# Shaping a nanobody against a VirD4-like protein

The target was the type IV secretory pathway VirD4 components-like protein of Mycobacteroides abscessus.

Target sequence: MTSETPDITAGITDLQSAFSVADTLLSNMTGHDRDDSSYWKAIATIPLAGLLYAVSPAGTGAGIAEARRIAGDREDTAGWLAAADTCNQPLLADALRKLIEYNPRQRASVQLIIQSALQ

Starting nanobody, numbered sequentially rather than by an antibody scheme: QLQLVESGGGLVQAGGSLRLSCTASGSSILMGWFRQGPGKEREFVAVIHLISGSKYYVDSVKGRFTISRDNAKNTLYLQMNSLKSEDTAVYYCAAPSLYDPYSFYWGKGTRVTVSS

Backbone model:
Amino acid sequence: MTSETPDITAGITDLQSAFSVADTLLSNMTGHDRDDSSYWKAIATIPLAGLLYAVSPAGTGAGIAEARRIAGDREDTAGWLAAADTCNQPLLADALRKLIEYNPRQRASVQLIIQSALQ
Amino acid sequence: QLQLVESGGGLVQAGGSLRLSCTASGSSILMGWFRQGPGKEREFVAVIHLISGSKYYVDSVKGRFTISRDNAKNTLYLQMNSLKSEDTAVYYCAAPSLYDPYSFYWGKGTRVTVSS
């Protein structure tokens, strides 16, 4: 039996749709539900929306698998910077670059949330 | 620079309600409320994404507090119902900088006191 799972980034065309997909992914995170995590989820939405936009048809078109690859390597910043360079939404591009510039603890917290949301 | 001005704080009996307001002088993609109780660190209360409208709350206020925004007035609200003594705090309106999401602009705060 054949099934198709549409790429969740396929409907991303603007800021609204990028944030809506990011919010959906963060809302569906498995095993994540406690107090201060809601704040870090809200902060993580911004760079997550940027990453999703960058791999969507509005960006490279590479899709969710590329977003997972970029987010999965916490030591490699090149994918994040390439996503920022591809993103033609200045607010989102800035958010992607700023993620790399955060202090290590803040960056690690945001990256972990993004990785979990993209599982 | 984004400027944030809070109002609506006061003294209220436990079980009562208050509505806080925050007027912003500019735009952000995220706005919210934090609070600092006596002898405690500042803690997150609620946030709204201004593009998607998604709302996030700390667990201790879920079902009692509602964050909302009036886009025409560029005003953020926090409706606080079923108030408890542990809700006593200075409440701060906050928004991250567009250029550094980990840097926040803060209002001066508005004091909420919940009496038993």

All structures and effects on binding described here were computed, not measured.

## Beside target F19 and D23

The first step combined I29L and H49N in the binder, and the modelled variant appeared to bind far more strongly than the start. Binder I29 had touched target I46 and L91, whereas L29 kept only I46. Binder H49 had rested on target A42 and T45, hydrogen-bonding to the A42 backbone, while N49 lay against target F19. Elsewhere, binder L98 reached target L91 and binder P101 reached target I46. Better nonpolar packing may explain the gain, though neither substitution was tested alone here. This variant became the current lead.

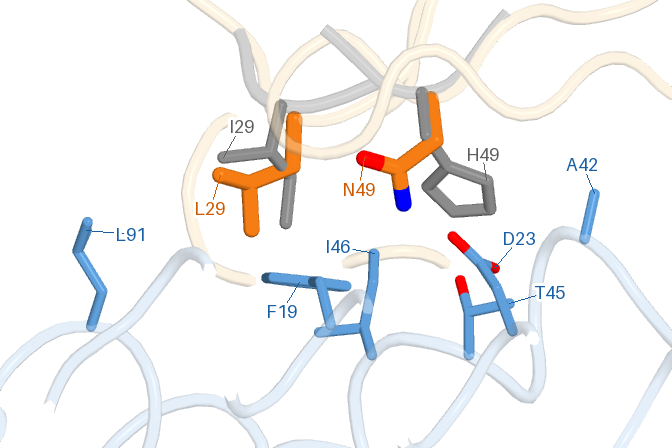
I29L and H49N near target F19, A42, T45, I46 and L91, with old side chains gray, new ones orange and target residues blue. Here and below, any dashes link polar atoms that lie close in one sampled model; the text counts only contacts that most of the models share.

S54H was likely a wash for predicted binding. Histidine still touched target D23 but lost serine's hydrogen bond to it, and the backbone of binder Y102 lost its bond to target Y102. Neither bond seemed essential, and the current lead kept S54.

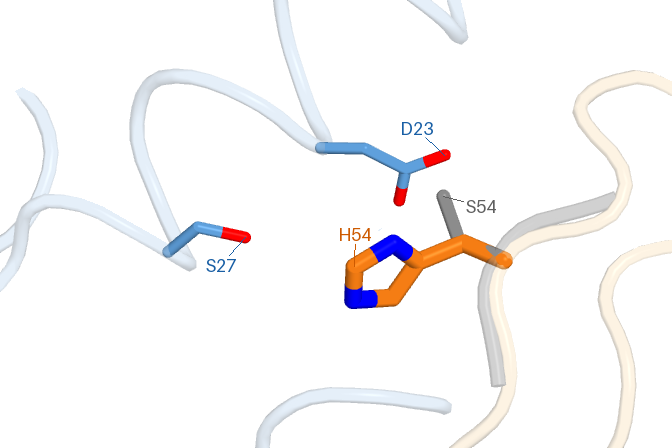
S54H beside target D23 and S27.

## The CDR3 loop

Together, P101H and Y102I left the nanobody a weaker predicted binder. H101 kept proline's contact with target I46, added A95 and K98, and hydrogen-bonded to D94. I102 still met target Y102, but without the backbone hydrogen bond, and traded target I43, K98 and L99 for W40 and Q106. The backbone of binder Y99 gained a bond to target K98, while binder L98 left target L91. The new polar contacts may not have repaid the lost packing, and both substitutions were dropped.

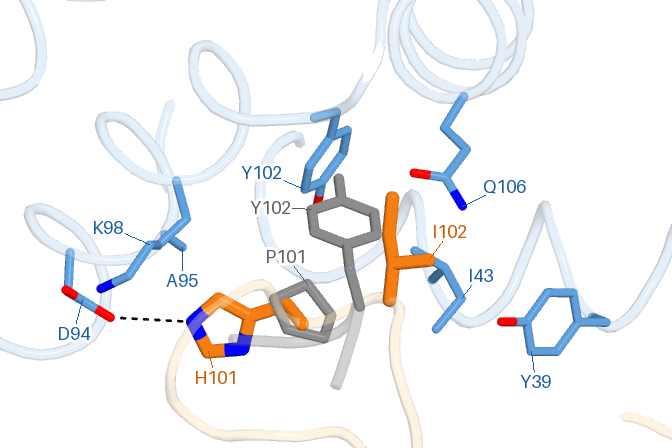
P101H and Y102I among target I43, D94, A95, K98, Y102 and Q106.

The calculations indicated that L98A disfavored complex formation. Leucine had leaned on target L91, whereas alanine only grazed target D94, and binder P101 lost target I46. A methyl group was probably too short to cover this hydrophobic spot, so L98 stayed.

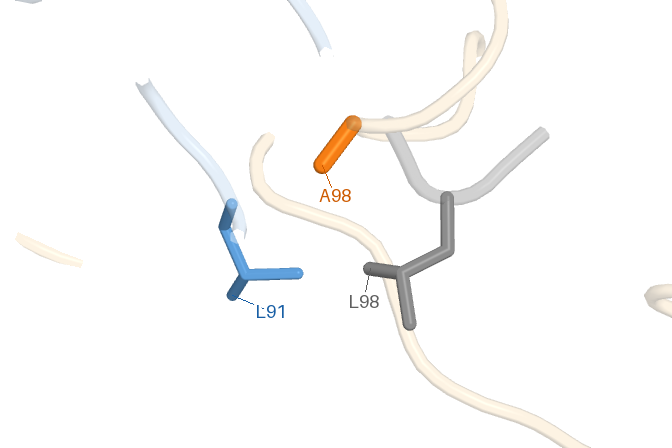
L98A beside target L91.

Modelled with the target, the P96M variant seemed a stronger binder. Proline had made no lasting contact, but methionine reached target I46. Binder L30 and P101 both left that residue, and P101 picked up target K98. The long, flexible, nonpolar side chain plausibly covered target I46 better than they had. P96M joined the current lead.

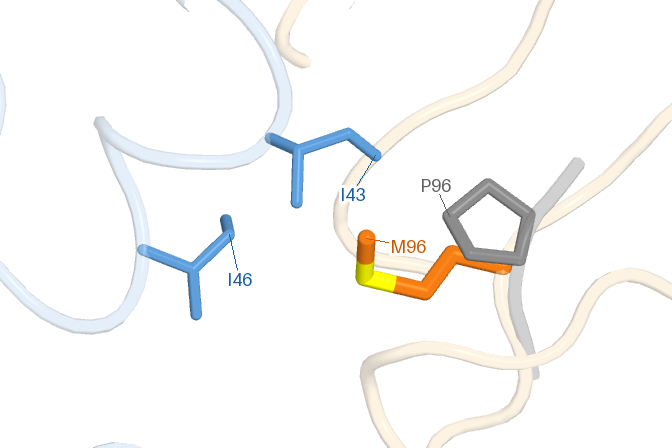
P96M near target I43 and I46.

Y102W was likely a setback for computed affinity. Tryptophan retained target I43, P47, K98 and Y102, but lost L99 along with the hydrogen bonds to target Y102 and the A95 backbone. Binder P101 also lost target A95, while binder L30 gained target I43. Tyrosine's shape and hydroxyl apparently suited the site better than a larger ring did, and it was retained.

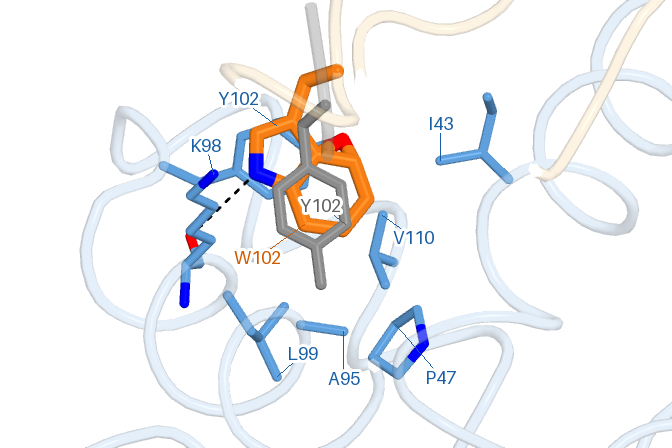
Y102W among target I43, P47, A95, K98, L99 and Y102.

## CDR2 and the helix bearing target F19

Pairing N49W with S52A left a far weaker predicted binder. Binder N49 had touched target F19, and S52 had hydrogen-bonded to target D23. The variant could not be placed reliably on the target, so its contacts were unknown. Crowding by tryptophan or loss of the serine hydroxyl could have been responsible. Neither substitution was kept.

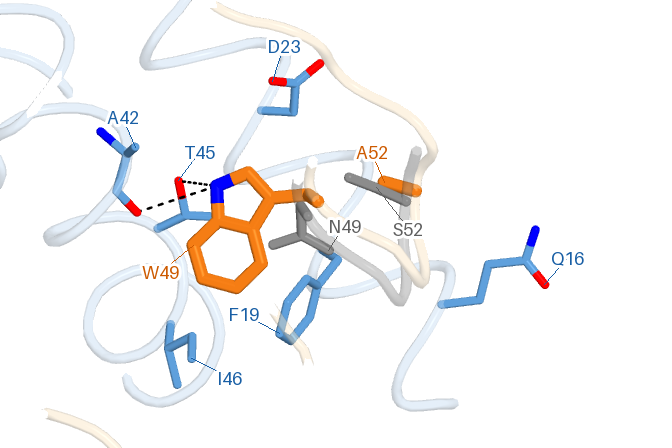
N49W and S52A with target F19, D23, A42 and T45.

By calculation, S52R alone strongly disfavored the complex and was discarded. Serine's hydrogen bond to target D23 gave way to a model with no dependable binding arrangement. Arginine can pair with aspartate, but it probably needed more room than this position offered.

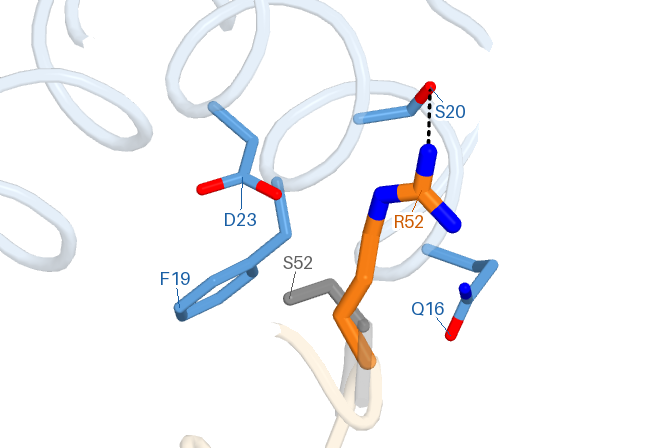
S52R near target Q16, F19, S20 and D23.

The I51L variant appeared to bind far more weakly in the model. Isoleucine had nestled against target L15, Q16 and F19, whereas leucine reached only F19. These side chains are isomers that branch at different carbons, so shape seemed to matter beyond hydrophobicity. The current lead kept I51.

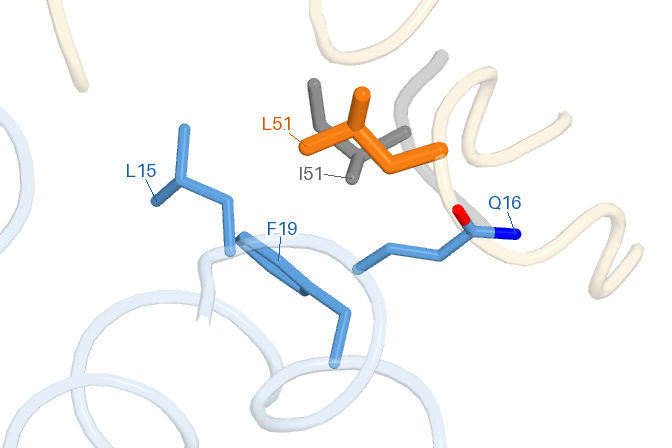
I51L against target L15, Q16 and F19.

## Binder tyrosines 99 and 56

Y99F likely made no real difference to predicted binding. Tyrosine had only brushed target K98, and phenylalanine found no consistent partner, suggesting that the hydroxyl did little at the interface. The substitution was not carried forward.

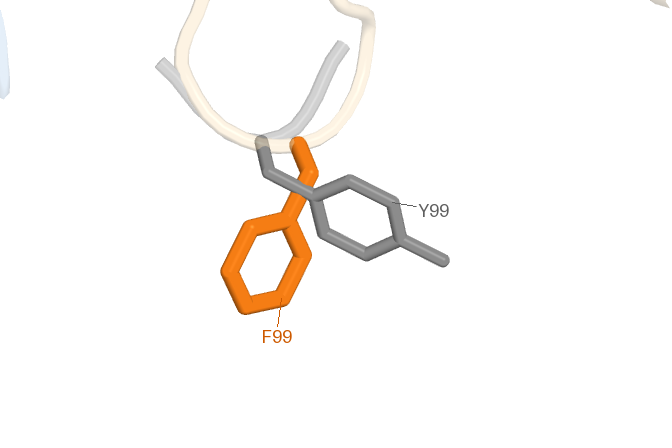
Y99F, with no target residue near enough to be drawn.

Y56T left the nanobody with weaker expected binding. Tyrosine had hydrogen-bonded to target D23 while lying against K41 and A42, but threonine touched only target S38. It too has a hydroxyl, yet presumably lacked the reach and ring surface to do both jobs. Y56 remained.

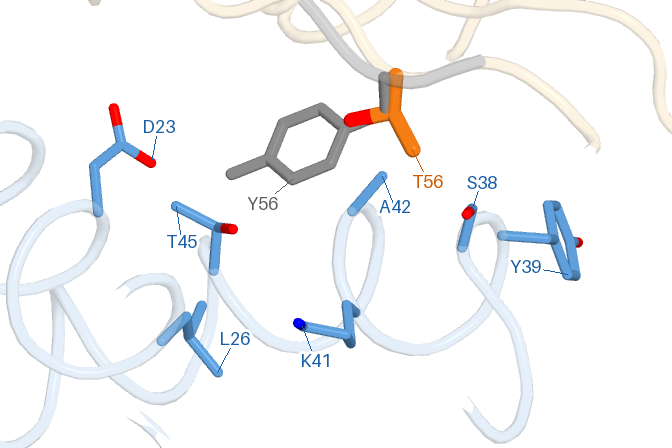
Y56T among target D23, S38, K41 and A42.

## Binder positions 49 and 101

The calculations indicated that N49D with P101T strongly disfavored binding. The nanobody adopted a different pose: position 49 left target F19 and only skimmed A42 and I43, while position 101 moved from target A95 and K98 to hydrogen-bond with D23. A negative charge near the acidic target D23 may have been unwelcome, or losing proline may have loosened the loop. The step could not separate these possibilities, and the pair was dropped.

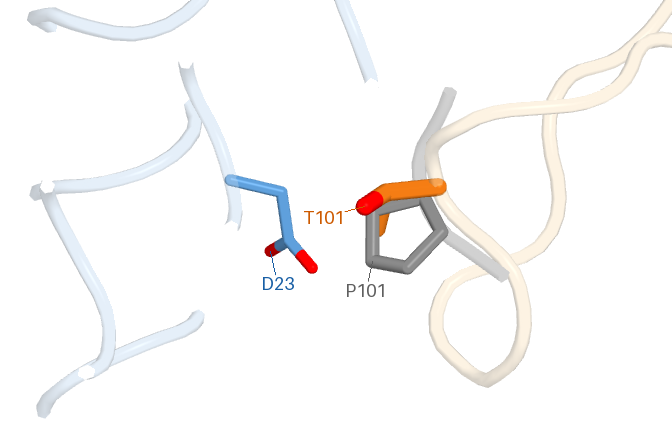
P101T beside target D23, with the old binder laid onto the new pose.

The N49H variant, restoring the starting residue, seemed no different as a binder when modelled. In place of asparagine's contact with target F19, histidine touched T45 and I46 and hydrogen-bonded to T45 and the A42 backbone. Binder L29 meanwhile lost target I46. The tie hinted that I29L had mattered more in the first step, although M96 had since changed the surroundings. The current lead kept N49.

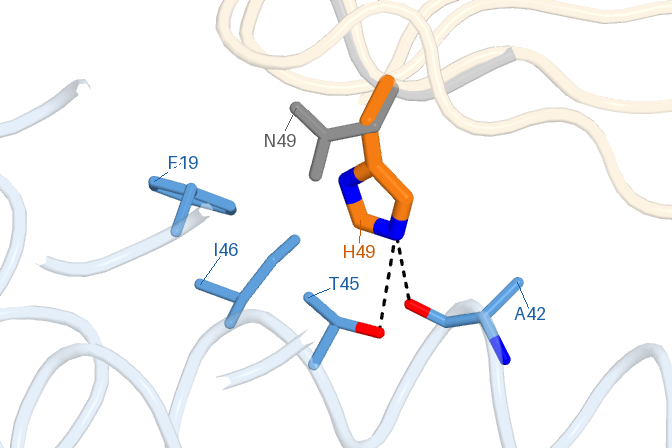
N49H among target F19, A42, T45 and I46.

N49F was likely a major setback for predicted affinity and was rejected. Asparagine had sat against target F19, but phenylalanine yielded no trustworthy placement. Since histidine was tolerated, a ring as such was probably less troublesome than added size or lost hydrogen-bonding ability.

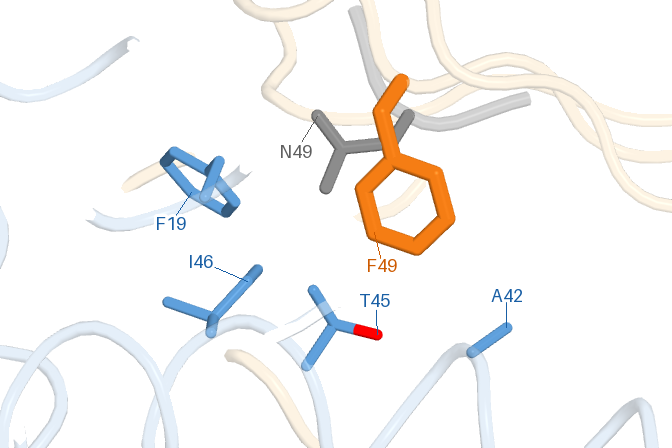
N49F with target F19, A42, T45 and I46.

P101L made the nanobody a stronger predicted binder. Proline had touched target A95 and K98, while leucine covered L91, D94 and A95. Binder L29 gained target F19 as N49 drew away from it, and binder L30 and Y102 gained target I46. Leucine seemingly extended the nonpolar packing and helped its neighbors settle. It entered the current lead.

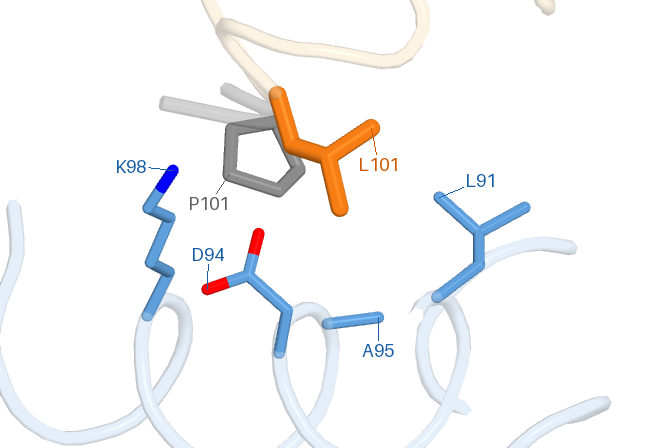
P101L against target L91, D94, A95 and K98.

## Binder position 102 and the CDR2 contacts

In the calculations, Y102L disfavored complex formation. Tyrosine had spanned target I43, I46, P47, A95, K98, L99 and Y102 and hydrogen-bonded to the A95 backbone, whereas leucine kept only target Y102. Binder L29 replaced L98 on target L91, binder L101 gained target K98, and binder Y56 switched from packing against target T45 to hydrogen-bonding with it. These adjustments apparently could not replace the broad ring and its hydroxyl, so tyrosine stayed.

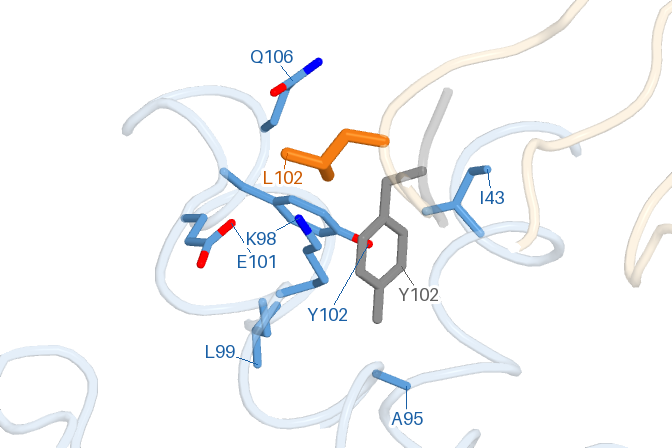
Y102L among target I43, A95, K98, L99 and Y102.

The variant carrying N49Y and S52R appeared a far weaker binder in the model. Binder N49 had lightly touched target F19 and T45, while S52 had met F19 and hydrogen-bonded to D23. No credible complex emerged for comparison, but the result echoed those for N49F and S52R alone and was consistent with crowding. The current lead was unchanged.

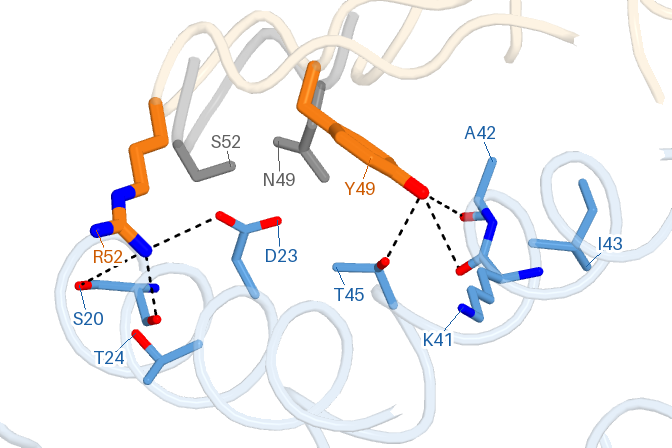
N49Y and S52R near target S20, D23, A42 and T45.

## The interface as a whole

The best design carried I29L, H49N, P96M and P101L. It had a confidently modelled interface and was predicted to bind far better than the start.

Final sequence: QLQLVESGGGLVQAGGSLRLSCTASGSSLLMGWFRQGPGKEREFVAVINLISGSKYYVDSVKGRFTISRDNAKNTLYLQMNSLKSEDTAVYYCAAMSLYDLYSFYWGKGTRVTVSS

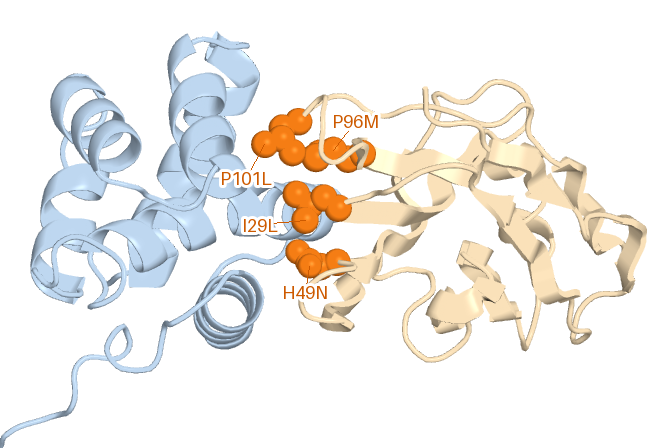
The final complex, with the target pale blue, the binder pale orange and the side chains changed by I29L, H49N, P96M and P101L as orange spheres.

The predictions favored nonpolar side chains with enough reach to cover target I46, L91 and A95: binder M96, L98 and L101, probably helped by L29. They preferred tyrosine at binder positions 56 and 102, where it combined packing with hydrogen bonding, and isoleucine at 51 against target L15, Q16 and F19. Near target F19 and D23, they favored modestly sized polar residues, with asparagine or histidine at binder position 49 and serine at 52. Binder positions 54 and 99 each tolerated the substitution tried.

On the binder, the predictions argued against large aromatics at 49, arginine at 52, altered branching at 51, shorter side chains at 56 or 98, and tryptophan or leucine at 102. Overall, they rewarded extending the hydrophobic contact through CDR3 while preserving the close fit of CDR2.